Scientist: The target is a pyridoxal-phosphate dependent enzyme from Parasutterella excrementihominis.

Target sequence: MKDLDHLKLPRAGETSSRFTKEQALAAQKFHQTLPGYSVTRLVELPALAKELGVKDIFVKDEASRFGLNSFKGLGGSYCLFHLLSEKYGWSGKVESFAQLKDQIASLEEKPKIISATDGNHGRGLAWICHLLGLRCEILMPAGSSEERQENIRKLGADCRRTDGNYDETVHEAERFALENDWLLVQDTALPGFEKVARFIMHGYLTMALETVER

Starting minibinder: MKRRIKVIPDKEEELKPVAELLVELYGGQAVIVVFHNGKISLDEFIEKLKKRLEEILKSGIDVVYEPIKT

Colleague: All structures and binding outcomes here are computed predictions, not assay measurements.

Scientist: The first candidate swaps Y to L at binder position 26. How does it fare?

Colleague: It ranks lower than the starting design, which remains the baseline. Y26, in the binder's first helix, rests against target T211 and V212. Leucine reaches only V212, and the binder shifts. The longer aromatic side chain probably spans this patch better.

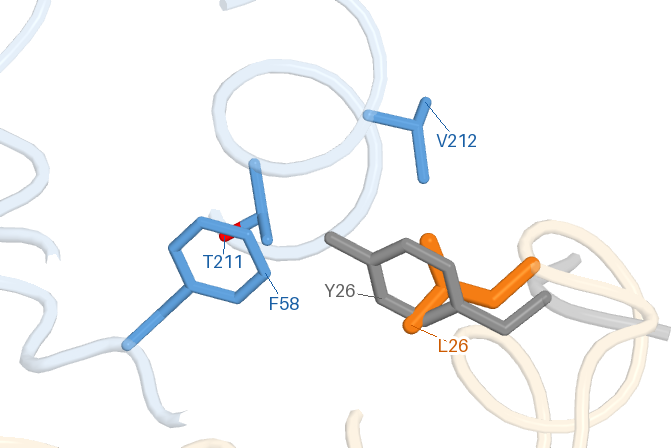
Y26L near target F58, T211 and V212, with the old side chain gray, the new one orange and target residues blue. Each close-up shows one of several predicted models, with close polar atoms joined by dashes; the text follows the consensus of the predictions, so the two can differ.

Scientist: What about A to E at position 30?

Colleague: That gives a predicted gain and becomes the baseline. In this loop, both residues touch target V54 and make a backbone hydrogen bond with target K55. The pose moves, but no new salt bridge appears, so the contacts leave the gain unexplained.

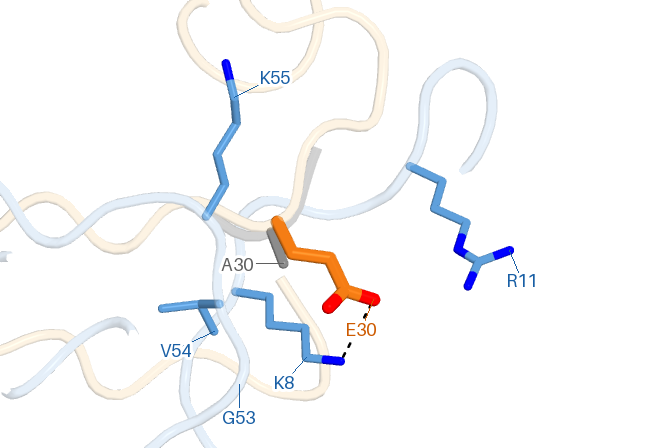
A30E with target K8, R11, G53, V54 and K55.

Scientist: With E30 in place, what does V to I at position 64 do?

Colleague: The ranking is about the same, so V64 stays. Neither side chain at this loop position keeps in contact with the target. Elsewhere, binder R52 meets target M1, to no evident benefit.

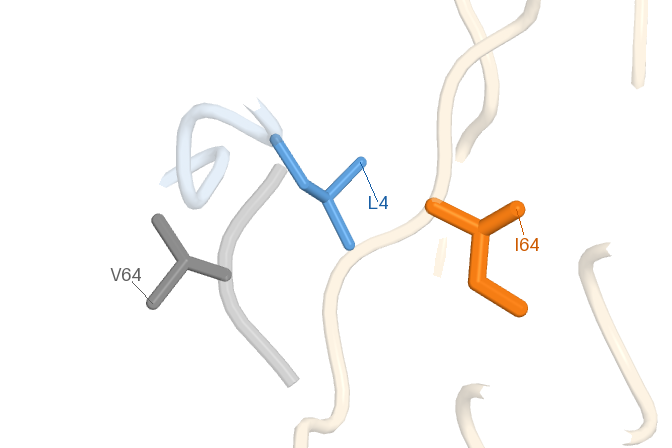
V64I near target L4, with the old binder laid onto the new pose.

Scientist: And L to F at position 21?

Colleague: Predicted binding is weaker, and the swap is dropped. Binder L21, in the first helix, lies against target T20, K21, L205 and A208. Phenylalanine adds target S17, F19 and A24, but the pose changes: binder V18 loses target M207 and A208, and binder L25 loses target K21. The ring may pry its neighbours away.

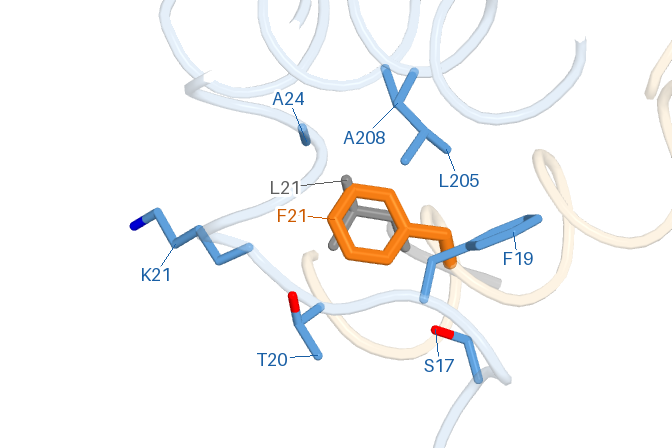
L21F among target S17, F19, T20, K21, A24, L205 and A208.

Scientist: How does R to K at position 3 compare?

Colleague: It comes out about level, so the baseline stands. The swap preserves the positive charge, and neither residue in this loop has a lasting target contact.

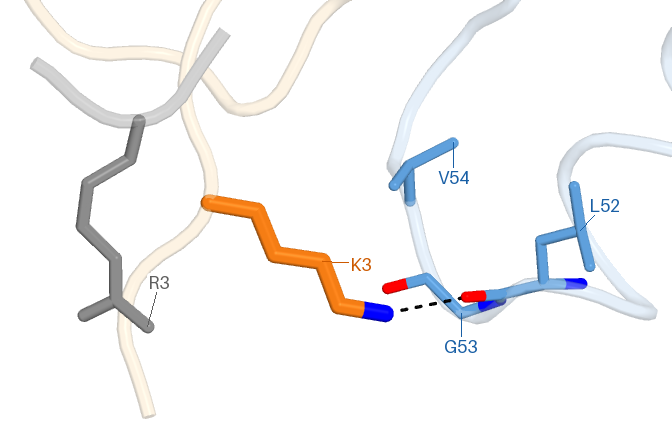
R3K near target L52, G53 and V54, with the old binder laid onto the new pose.

Scientist: What happens with V to A at position 34?

Colleague: Predicted binding is stronger, and the baseline now carries E30 and A34. This position is in the binder strand that pairs with a target strand. Both residues form backbone hydrogen bonds with target F58 and K60. The binder repositions, perhaps because a smaller side chain lets the strands settle together, though the contacts don't establish that.

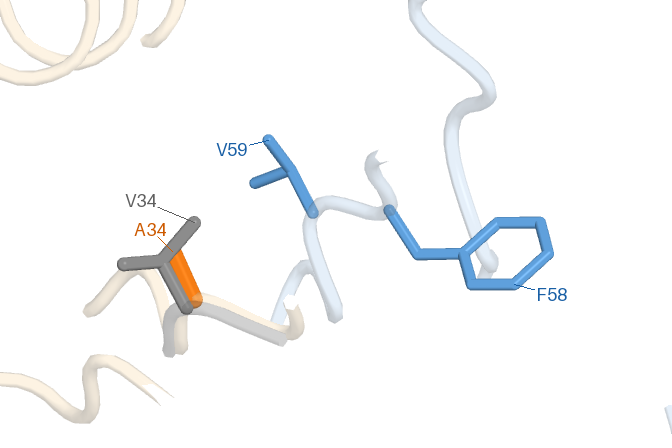
V34A beside target F58 and V59.

Scientist: Next is E to R at position 14.

Colleague: That brings a large predicted loss and is discarded. E14, in the first helix, forms a salt bridge with target K72 and touches target Y204, despite lying near the like-charged target D187. Arginine holds no steady contact. The pose shifts, and binder L21, L25 and Y26 lose target T20, K21 and T211, respectively. Reversing the charge beside K72 plausibly unseats the helix.

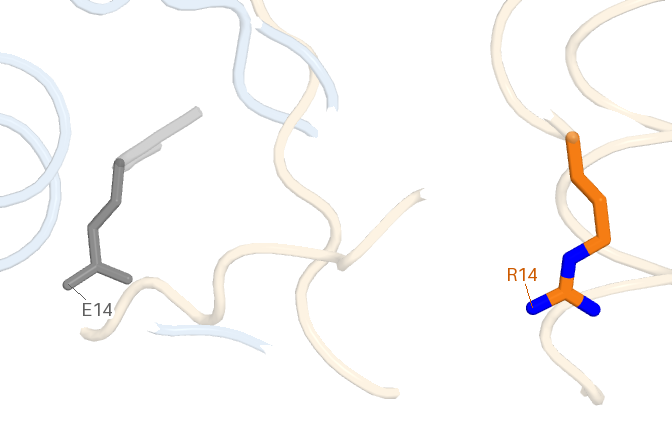
E14R, with the old binder laid onto the new pose and no target residue close enough to draw.

Scientist: And I to L at position 32?

Colleague: It ranks far lower, so I32 stays. This strand residue nestles against target V54 and I57, while its backbone bonds to target D56 and F58. With leucine, the binder cannot be placed reliably, so there are no new contacts to compare. Isoleucine branches next to the backbone, which favors strands and may suit the fit here.

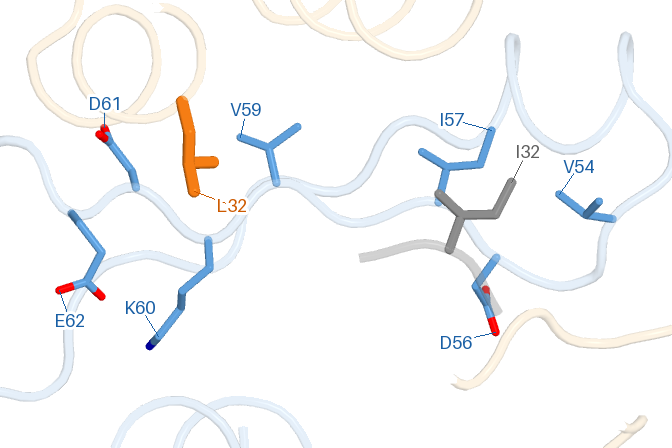
I32L laid onto the earlier design's pose, with target V54, D56, I57, V59, K60, D61 and E62.

Scientist: What does Y to E at position 26 give?

Colleague: A predicted loss, so tyrosine is retained. Like leucine, glutamate keeps target V212 but gives up T211. Binder N37 also loses hold of target F71. Since a nonpolar and a charged replacement both fall short, the ring's reach seems the likely advantage.

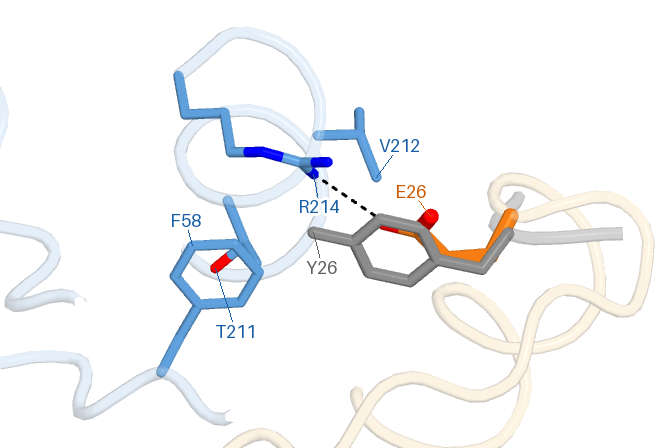
Y26E with target F58, T211, V212 and R214.

Scientist: How about I to V at position 46?

Colleague: Predicted binding barely changes, and the baseline keeps I46. From the binder's second helix, either residue touches target L45. A slightly shorter hydrophobic side chain appears sufficient.

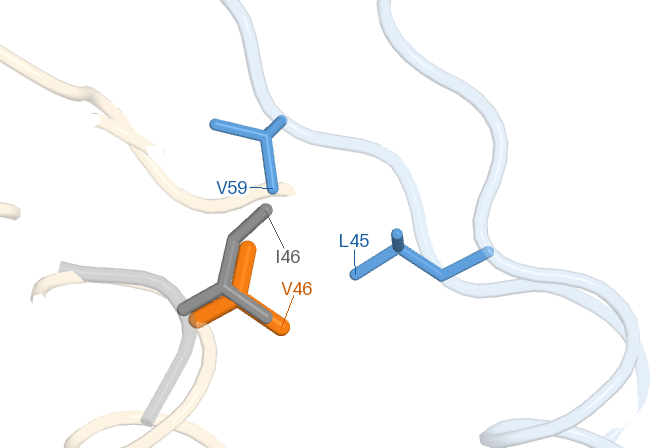
I46V near target L45 and V59.

Scientist: And P to V at position 17?

Colleague: This candidate ranks lower and is set aside. P17, in the first helix, sits against target F19 and M201. Valine keeps both and adds target L205, but the binder moves. Its K11 approaches the similarly positive target K72, and its N37 loses target S70 and F71. Proline's rigid ring may help position the helix.

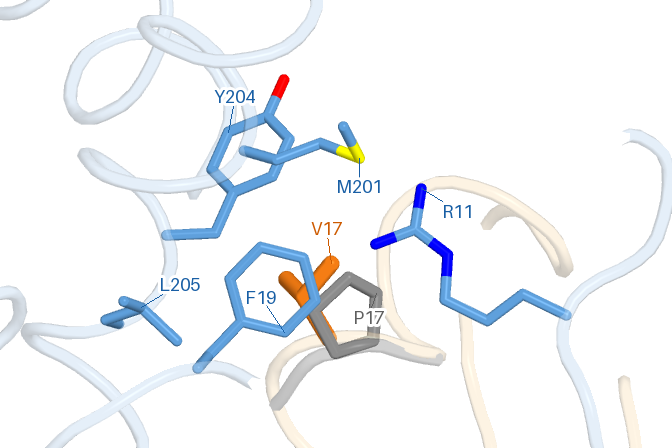
P17V with target R11, F19, M201, Y204 and L205.

Scientist: What comes of N to L at position 37?

Colleague: There is neither a clear predicted gain nor a loss, so N37 remains. This loop asparagine touches target S70 and F71 and hydrogen-bonds to the F71 backbone. Leucine retains only the packing against F71. As the pose adjusts, binder H36 and G38 lose hydrogen bonds to target A63 and N69, while binder L15 gains target M207. These changes may offset each other.

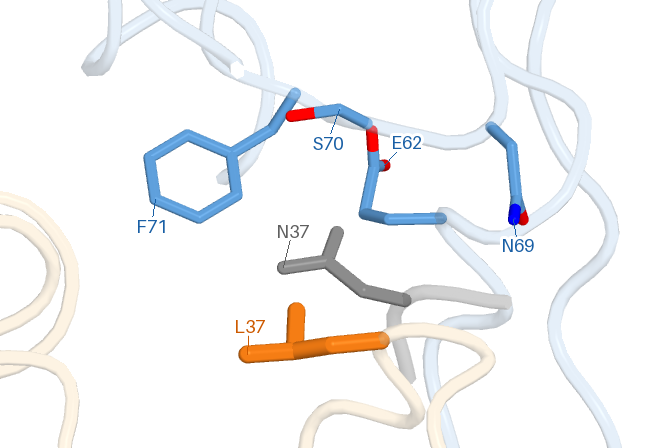
N37L with target E62, N69, S70 and F71.

Scientist: What about F to W at position 35?

Colleague: Predicted binding is much weaker, and F35 stays. From the binder strand, it leans on target K60 and M207. The tryptophan version yields no trustworthy arrangement of the complex. Its double ring may be too bulky for that space.

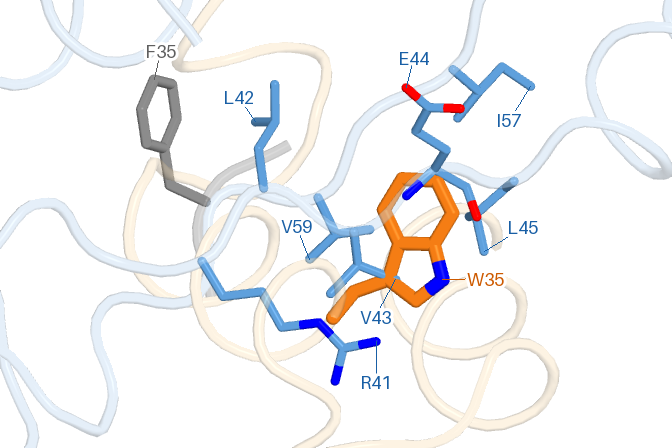
F35W laid onto the earlier design's pose, with target R41, L42, V43, E44, L45, I57 and V59.

Scientist: And A to F at position 34?

Colleague: The result is a predicted loss, so alanine stays. Phenylalanine preserves the backbone bonds to target F58 and K60 and adds contact with target I57 and V59. However, the binder shifts and its N37 loses target F71. Alanine outranks both valine and phenylalanine, suggesting that bulk here disturbs how the binder sits.

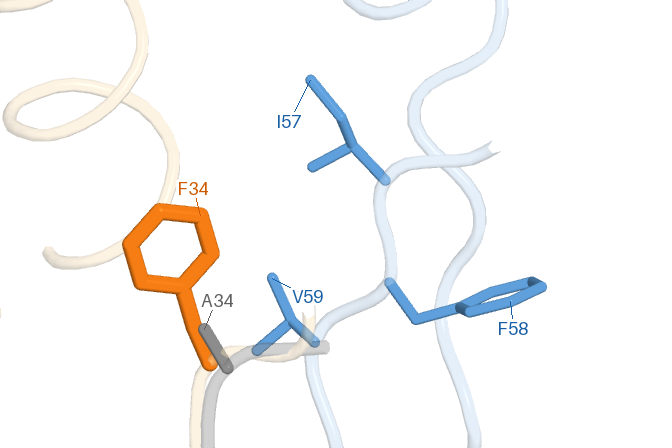
A34F beside target I57, F58 and V59.

Scientist: How does I to N at position 46 fare?

Colleague: It ranks far below the baseline and is not kept. Isoleucine meets target L45, whereas with asparagine the binder's placement becomes uncertain. Valine is tolerated, so polarity is the likelier problem: an amide suits a leucine surface poorly and might also destabilize the binder's fold.

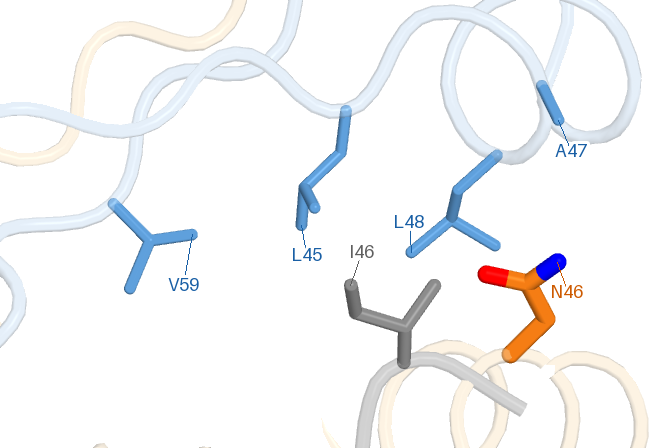
I46N with target L45, A47, L48 and V59.

Scientist: Which design is best overall?

Colleague: The one combining A to E at position 30 with V to A at position 34. It ranks far higher than the start, and its interface is predicted with confidence.

Final sequence: MKRRIKVIPDKEEELKPVAELLVELYGGQEVIVAFHNGKISLDEFIEKLKKRLEEILKSGIDVVYEPIKT

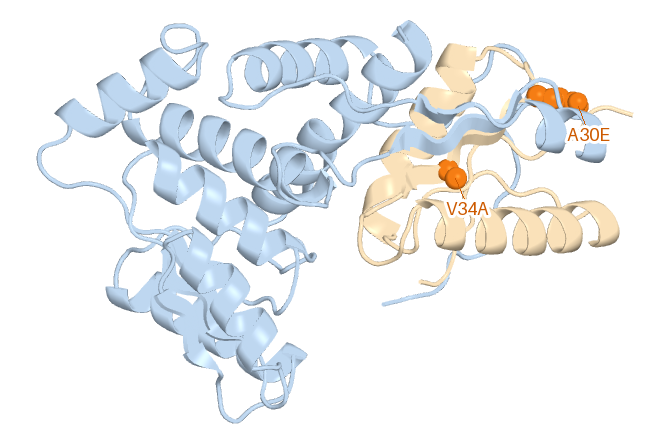
The final complex, with the target pale blue, the binder pale orange and the changed side chains E30 and A34 as orange spheres.

Scientist: So what does this target want from a binder?

Colleague: The predictions favor a strand, binder positions 32 to 36, that pairs through its backbone with the target from D56 onward. It works best with isoleucine at 32, a small alanine at 34 and phenylalanine at 35. Glutamate is preferred to alanine at 30, for reasons that remain unclear.

The first helix does best with acidic E14 facing target K72, proline at 17, leucine at 21 and tyrosine at 26 spanning target T211 and V212. In the second helix, position 46 suits isoleucine or valine against target L45. Positions 3, 37 and 64 tolerate the swaps tried.

The predictions argue most strongly against positive charge at 14, leucine at 32, tryptophan at 35 and a polar amide at 46. Extra contacts alone are a poor guide: the swaps at 17, 21 and 34 that touch more of the target all rank lower and cost contacts elsewhere.